The target was an abasic site processing protein from Flavobacteriaceae.

Target sequence: MCYHTSQKKQNRETIKNDFGVNVIDSDYIPTYYHVNGFQRPQMMVITEQEPEKIQLATWSIAPPNSEDIMGYWKKTGGGCVNTRIESLFEARTPYWKKDAILGNKCVFIVDGMFKVYTASNKNKIPMLVRRPNDELFGVLGYYTEQGGILTASMLTTDSDDFIGQFHKRMTFAFEPQDVEYFFQLNSEEDFKNEIQVHQTRGFEYYSVSHDVINSHKESNRPDIISKVDYPELNTLF

Starting nanobody (VHH), numbered sequentially along the chain: QVQLVESGGGLVQAEGSLRLSCLVSGDISDAYSVGWYRQAPGKQREFVARIYLLGPISYADSVRGRFTISKDNSKKTLYLQMGSLQPEDTAVYYCRLDSTGEYWGQGTQVTVSS

Modelled complex:
Amino acid sequence: MCYHTSQKKQNRETIKNDFGVNVIDSDYIPTYYHVNGFQRPQMMVITEQEPEKIQLATWSIAPPNSEDIMGYWKKTGGGCVNTRIESLFEARTPYWKKDAILGNKCVFIVDGMFKVYTASNKNKIPMLVRRPNDELFGVLGYYTEQGGILTASMLTTDSDDFIGQFHKRMTFAFEPQDVEYFFQLNSEEDFKNEIQVHQTRGFEYYSVSHDVINSHKESNRPDIISKVDYPELNTLF
Amino acid sequence: QVQLVESGGGLVQAEGSLRLSCLVSGDISDAYSVGWYRQAPGKQREFVARIYLLGPISYADSVRGRFTISKDNSKKTLYLQMGSLQPEDTAVYYCRLDSTGEYWGQGTQVTVSS
Repeated sequence: MCYHTSQKKQNRETIKNDFGVNVIDSDYIPTYYHVNGFQRPQMMVITEQEPEKIQLATWSIAPPNSEDIMGYWKKTGGGCVNTRIESLFEARTPYWKKDAILGNKCVFIVDGMFKVYTASNKNKIPMLVRRPNDELFGVLGYYTEQGGILTASMLTTDSDDFIGQFHKRMTFAFEPQDVEYFFQLNSEEDFKNEIQVHQTRGFEYYSVSHDVINSHKESNRPDIISKVDYPELNTLF
Repeated sequence: QVQLVESGGGLVQAEGSLRLSCLVSGDISDAYSVGWYRQAPGKQREFVARIYLLGPISYADSVRGRFTISKDNSKKTLYLQMGSLQPEDTAVYYCRLDSTGEYWGQGTQVTVSS
């Protein structure tokens, strides 16, 4: 469940200051109370090749120099929004992915991740995972470019104990000051070491509406992020 | 104000056992994890064990199989049952609760003699 996020900030100066960048290279700020990566939305990213600016990327990666991006997505199905970092180490992984993961890293700029908790009665309860003050954070990804168009995927790894409450896979979520650290991961060994040490720190969560996971309901609305209590959930004591 | 009070530390011989307690009080309605950390002299504080609100329990590799974390919700008390204690387990043990912020107890000394 690594493909549901929020990004609700609209103030350009706040976004630039949080990530220490000079420019947002876009006429608009993509704003989502909730968005599903399979809808291939435009997302704010910082790229390692141009780290002084924020650009837009389509959240659904395609090979570089593709003549038919939509055709690639149809043929590949849903595997373009998240990429297992372990695939970097697999011999059968296409060279363009290995090259992009090592040389074309990017950081998705978001302010929330939605996760699904499965209660003992099998009820699925969506949870919003965020910073305590609703601050922006980064999520590690990689990108390719064709004709000035960026396409990107998030990278995933095995969950730590915090995200493991919800799901066996997680993204690399981190604070804005860590962007440069993640851009310096540039070998298989660097990623193997990061997989062993990365922890999702400084996040909170609370339960929200089932509409997050109901494809027949409009979910990109302000009240989607409101706390919703579920009787299946106990307090810690 | 959240308050954490540890107890149950002391001196114990190697291969012995101790049970630590942490009494939790205050407004903890938004707390999502509670656990134990420890700090040996001259070392950084390190994770020992943790319970998350939604049920998962995590242990440091160095204590897995020897220590058991548990809680009694009616008493608002977290426990750490420590078995097969070794001199390397000598440390001040701290209770920690995570919510909007993080909260720490004052710690309880555990000393394991050889």

All structures and outcomes described here were predicted by computation, and none was measured in an experiment.

The first variant carried S33G in the binder's CDR1, and computed binding went up. Serine had only grazed the target's L236, and glycine did the same, so the contacts did not explain the gain. Glycine allows backbone angles that other residues disfavor, which may have helped the loop settle against the target. With S33G, this variant became the best design so far.

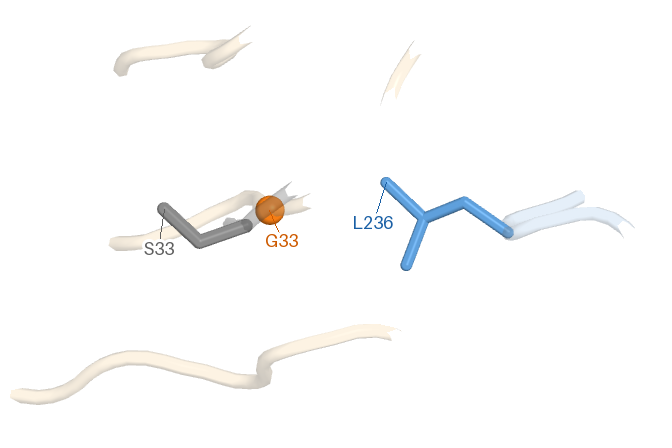
The binder's S33G beside target L236, with the old side chain in gray, the new one in orange and target residues in blue. Here and below, any dashes link polar atoms that lie close in one sampled model; only those that persist from model to model count as bonds in the text.

A31M, also in CDR1, made predicted binding weaker. Alanine had rested lightly against the target's L236, whereas the methionine variant could not be placed on the target with confidence. A longer hydrophobic side chain can fill a gap, but a light contact does not mean that a gap exists, and methionine may have had too little room. Alanine stayed.

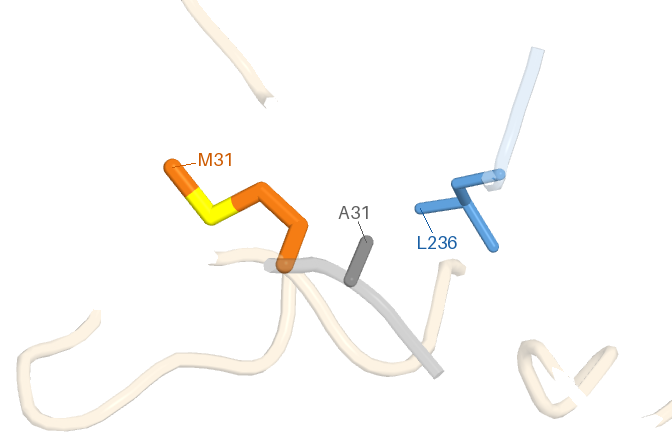
The binder's A31M, shown with target L236.

Y32I in CDR1 and Y52I in CDR2, made together, were expected to reduce affinity sharply. The binder's Y32 had lain against target F162, E204 and Y205 and formed a hydrogen bond with the backbone of F203. Its Y52 had covered target D161, F162 and Q165. Isoleucine is hydrophobic but has neither a broad, flat face nor a hydroxyl, so it probably could not reproduce these interactions. No reliable binding mode emerged, and the loss could not be divided between the mutations. Both were discarded.

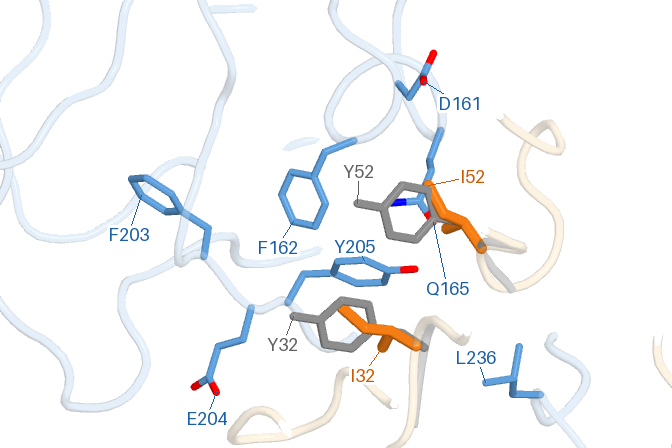
Y32I and Y52I laid onto the earlier design's pose, with target D161, F162, Q165, F203, E204 and Y205.

With A31V, computed binding went down. The slight contact between the binder's alanine and target L236 gave way to an uncertain placement of the whole nanobody. Valine is shorter than methionine but branches close to the backbone. Since both shapes were unfavorable, the simplest inference was that position 31 suited a small residue, and alanine was retained.

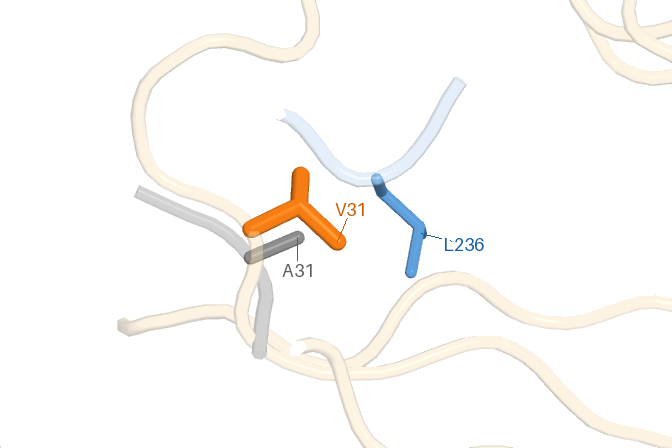
A31V in the binder, next to target L236.

The next variant combined A31I with L54N in CDR2, and its predicted binding was much weaker. Isoleucine again added bulk where alanine had just reached target L236. The binder's L54 had nestled among target Y117, Q165, F166 and Y205, a largely aromatic patch that suits a nonpolar side chain. An amide buried there would have to shed water, perhaps without finding new hydrogen bond partners. Either mutation could have contributed, and the model gave no dependable complex to inspect. Neither was kept.

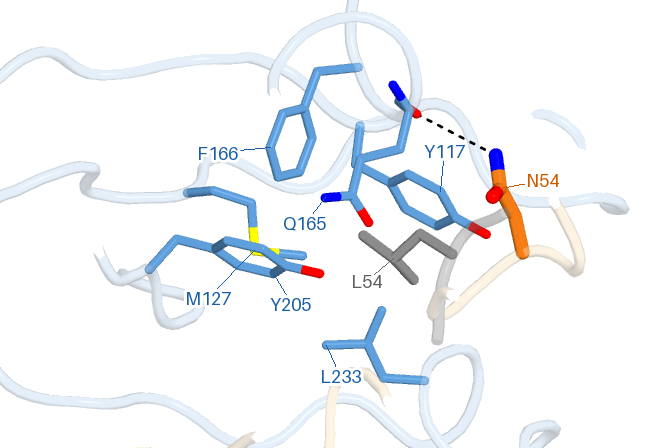
L54N in the binder, with target Y117, Q165, F166 and Y205.

Y32A together with L53Y in CDR2 was computed to be strongly unfavorable. Alanine removed the ring and hydroxyl with which the binder's Y32 had engaged target F162 and the stretch from F203 to Y205. Tyrosine, meanwhile, put a large, rigid ring where L53 had fitted against target N234, T235 and L236. The variant's position on the target was unresolved, so lost contact at one site and crowding at the other remained only possible explanations. The pair was dropped.

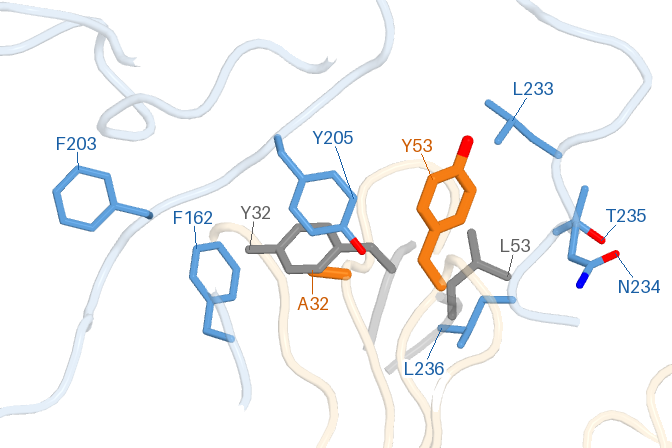
The binder's L53Y and Y32A, with target F162, F203, Y205, N234, T235 and L236.

Predicted binding was weaker when Y52K was paired with L54W. Lysine might in principle have paired with target D161, but it gave up the flat surface that the binder's Y52 had presented to D161, F162 and Q165. Tryptophan kept position 54 hydrophobic, yet it may have been too large for the space leucine had occupied among target Y117, Q165, F166 and Y205. With no trustworthy structure, neither idea could be checked. Y52 and L54 remained.

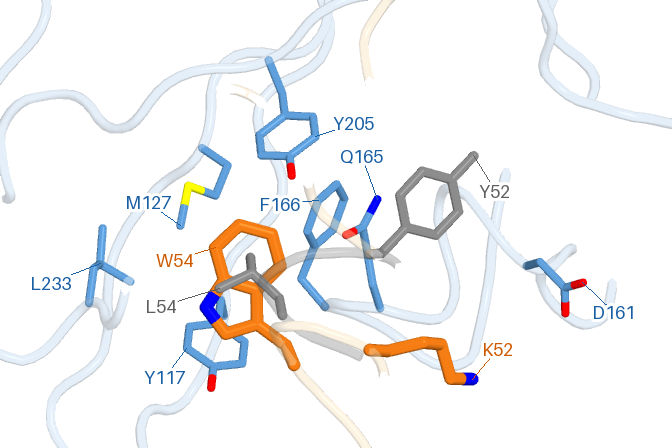
L54W and Y52K in the binder, with target Y117, D161, Q165, F166 and Y205.

S29T in CDR1 and T100H in CDR3 were together expected to enhance affinity. The binder's S29 had made no consistent contact, and threonine just reached target T235. At position 100, threonine had only skimmed target P132 and E204, whereas histidine lay against E204 and formed a hydrogen bond with it. An imidazole reaches farther than a threonine hydroxyl and is a good donor for a carboxylate. That was a plausible source of the gain, although this variant did not separate the mutations. Both joined G33 in the best design so far.

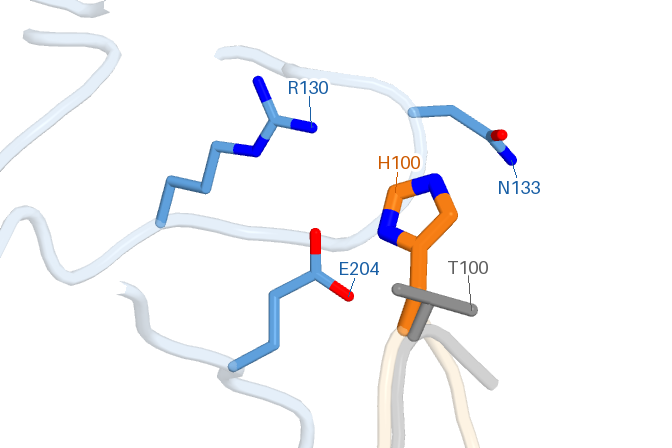
The binder's T100H, with target R130, N133 and E204.

I28W in CDR1 sent computed binding steeply down. Isoleucine had rested on F237, the last residue of the target chain shown, which was also contacted by the binder's V24, V34, K71, N73 and K76. Two aromatic rings can stack well, but only if there is space for both. The tryptophan variant had no well-defined binding mode, and the indole may have taken up room that F237 needed. It was not carried forward.

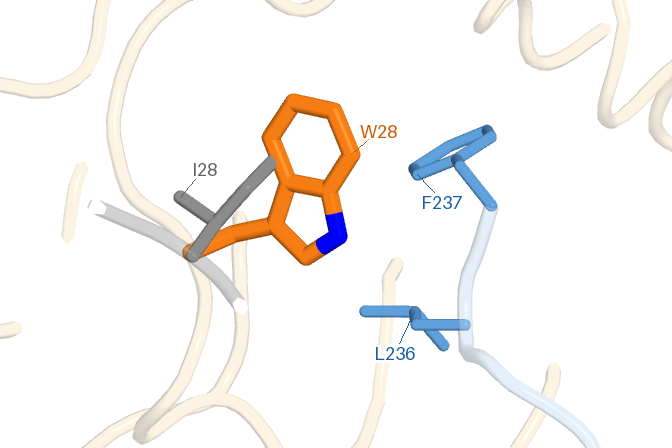
I28W in the binder, beside target L236 and F237.

V34Y in CDR1 with G101S in CDR3 was expected to reduce affinity greatly. The binder's V34 had made hydrophobic contact with target L236 and F237, and a tyrosine could have crowded them much as was suspected for W28. The binder's G101 had used its backbone to form a hydrogen bond with target E204, an arrangement that adding a side chain might have disturbed. The model could not settle on a complex, and the individual effects were unknown. Both mutations were left behind.

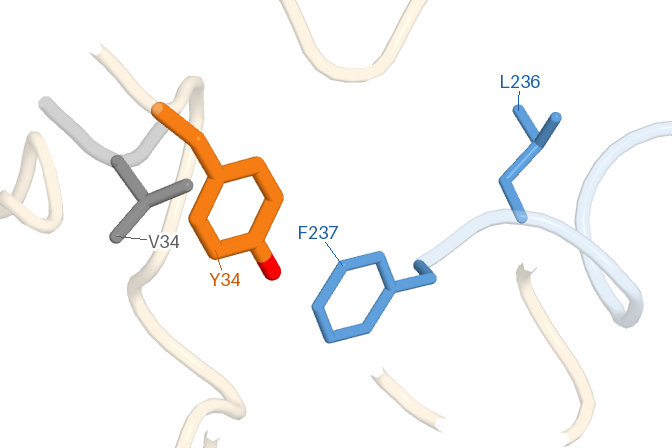
The binder's V34Y, with target L236 and F237.

Y32K combined with the reversion G33S left predicted binding about the same. Lysine touched target Y205 but gave up tyrosine's contacts with F162 and E204 and its hydrogen bond to the F203 backbone. Serine grazed target L236 as glycine had, and elsewhere the binder's H100 lost its hydrogen bond to target E204. The contacts did not explain why these losses cost so little. The result did suggest that position 32 could do without an aromatic ring. The best design so far was unchanged.

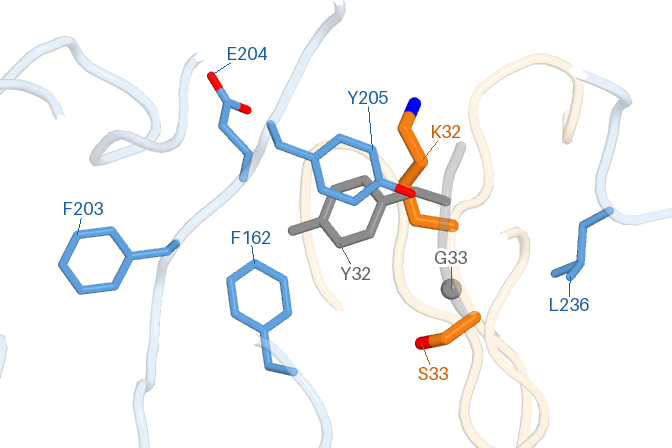
Y32K and G33S in the binder, with target F162, F203, E204, Y205 and L236.

A double reversion, G33S with H100T, made predicted binding far weaker. It removed the histidine that had contacted and hydrogen bonded to target E204, along with the glycine near target L236, and the nanobody's placement became unreliable. Only S29T now distinguished this variant from the start, so T29 appeared unable to sustain the earlier gains alone. How the loss was shared between the reversions was unclear. G33 and H100 both stayed.

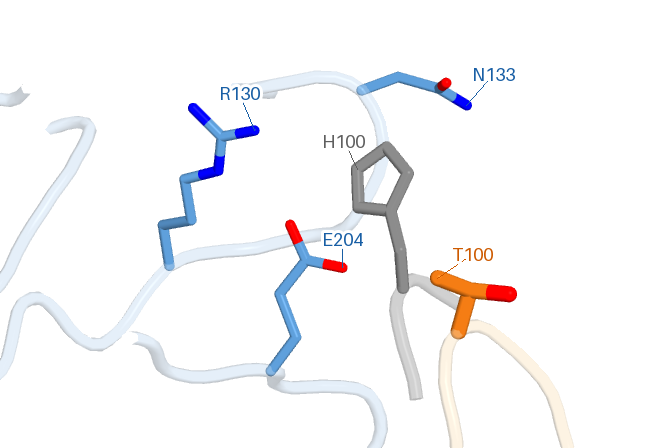
H100T in the binder, shown with target R130, N133 and E204.

Y32N on its own was computed to be favorable. Tyrosine had spread over target F162, E204 and Y205 and bonded to the F203 backbone. Asparagine made a more compact contact, lying against Y205 and forming a hydrogen bond with that residue's backbone. The binder's H100 also gained a hydrogen bond from its own backbone to target E204. A short amide is well suited to the exposed backbone of a strand, and it may have let the neighboring loop fit better. This also suggested that the earlier isoleucine and alanine, if they were at fault, had lacked a polar group more than a ring. N32 entered the best design so far.

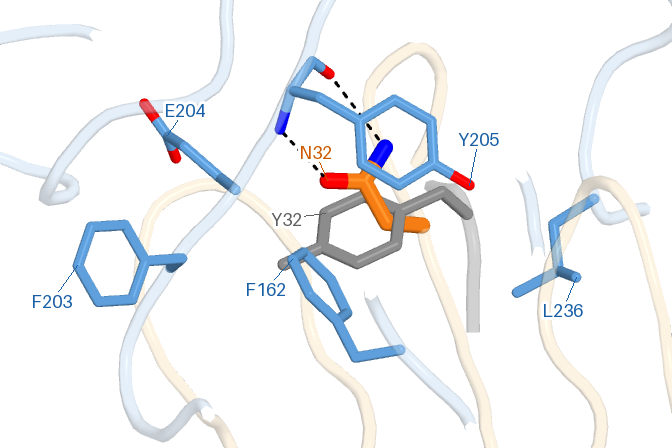
The binder's Y32N, with target F162, F203, E204 and Y205.

I51L in CDR2 and L97I in CDR3 together drove computed binding far down. Position 51 of the binder brushed target L236 both before and after. At position 97, leucine had lightly touched target L236 and F237, while isoleucine pressed more firmly on L236 alone. The backbone hydrogen bond from the binder's H100 to target E204 disappeared. These modest changes hardly accounted for so large a loss. Leucine and isoleucine branch at different carbons, so exchanging them may have altered the packing that supported the loops. Neither mutation was adopted.

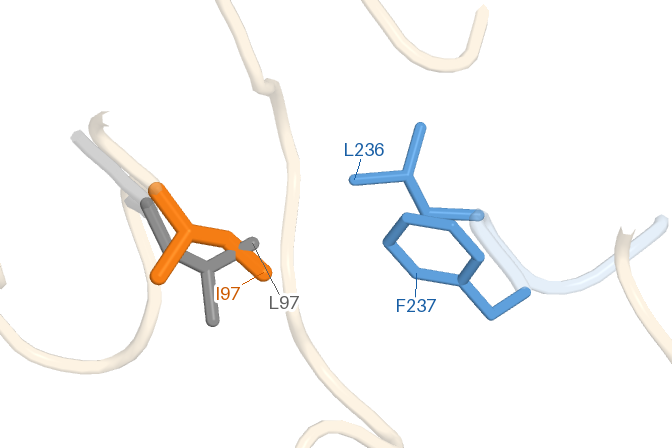
L97I in the binder, near target L236 and F237.

The variant with D30N in CDR1 and G101R in CDR3 had much weaker predicted binding. The binder's D30 had formed a salt bridge with target K227, which neutral asparagine could not preserve. Its G101 had sat just within reach of target P132 and E204. Arginine might have paired with that glutamate, but it also put a long side chain where there had been none. No convincing complex was obtained, leaving the lost charge and the added bulk both under suspicion. D30 and G101 were retained.

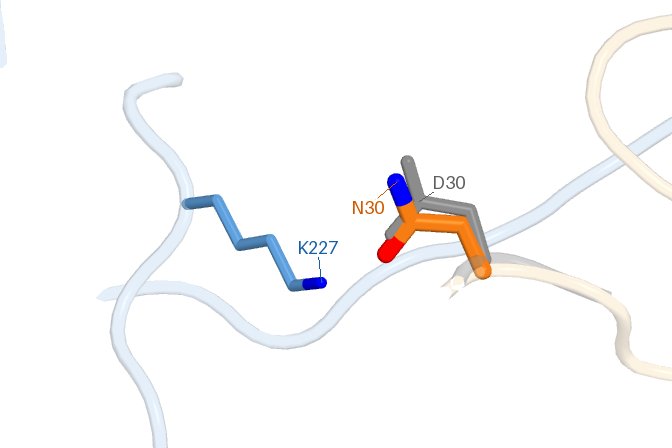
D30N laid onto the earlier design's pose, with target K227.

Computed binding went up with I28T and L53Q. The binder's T28 still rested on target F237, consistent with a compact, branched residue fitting where tryptophan apparently had not. L53 had lain against target T235 and L236. Glutamine kept the L236 contact and added hydrogen bonds to target Y205 and the backbone of N234, linking a strand of the target to its terminal loop.

Other contacts shifted too. The backbone of the binder's G101 regained a hydrogen bond to target E204. Lost were the salt bridge from binder R50 to target D161, the backbone hydrogen bond from binder L54 to target Q165, and the hydrogen bond from binder H100 to target E204. Glutamine's new bonds may have outweighed these losses, but neither mutation was tested alone. Both were carried into the best design so far.

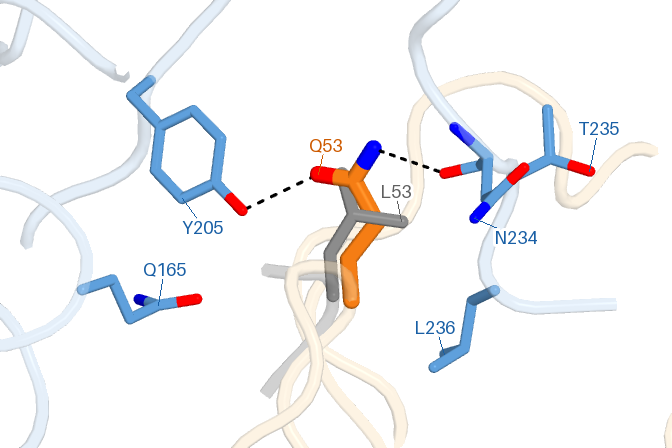
The binder's L53Q, with target Q165, Y205, N234, T235 and L236.

Q53H with L54M was computed to be highly unfavorable. Histidine preserved the hydrogen bonds to target Y205 and the N234 backbone, but it leaned on Y205 and T235 instead of L236. Methionine kept contact with target Y117 and Q165, and the backbone at position 54 again bonded to Q165, but leucine's contacts with F166 and Y205 were gone. The binder's D30 also gained packing against target K227. The hydrogen bonds were therefore not enough, and poorer hydrophobic packing on L236 and the aromatic patch was a plausible cause, though neither mutation was isolated. Q53 and L54 stayed.

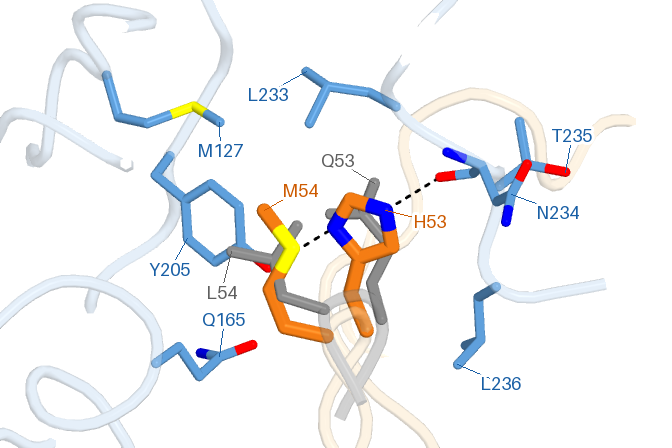
L54M and Q53H in the binder, with target Q165, Y205, N234, T235 and L236.

The best design overall carried I28T, S29T, Y32N, S33G, L53Q and T100H. Its interface was modelled with confidence, and its predicted binding was far stronger than that of the starting nanobody.

Final sequence: QVQLVESGGGLVQAEGSLRLSCLVSGDTTDANGVGWYRQAPGKQREFVARIYQLGPISYADSVRGRFTISKDNSKKTLYLQMGSLQPEDTAVYYCRLDSHGEYWGQGTQVTVSS

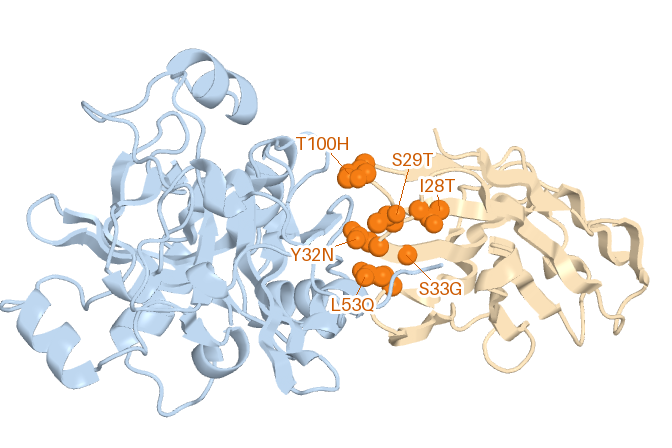
The whole final complex, with the target in pale blue, the binder in pale orange and the side chains that differ from the start as orange spheres.

The predictions favored a binder that made room for the target's L236 and F237 and surrounded them with compact side chains: V24, T28, A31 and V34. Framework residues K71, N73 and K76 also contacted F237, and K71 bonded to the L236 backbone. Around target Y205, the favored binder residues were amides, with N32 reaching its backbone and Q53 linking it to N234. Leucine at binder position 54 suited the aromatic patch of target Y117, F166 and Y205. The binder's Y52 covered the helix bearing target D161, F162 and Q165, supported by P56 and a hydrogen bond from S58, while an acidic residue at position 30 complemented target K227. Glycine was favored at binder position 33 and retained at 101, where the backbone met target E204. H100 arrived with a predicted gain, although its hydrogen bond to E204 did not persist.

The clearest thing to avoid was added bulk at binder positions 28 and 31, where single mutations weakened predicted binding. Evidence from paired mutations, and so less certain, also argued against rings at 34 and 53, against replacing D30, Y52, L54 or G101, and against exchanging leucine and isoleucine at 51 and 97.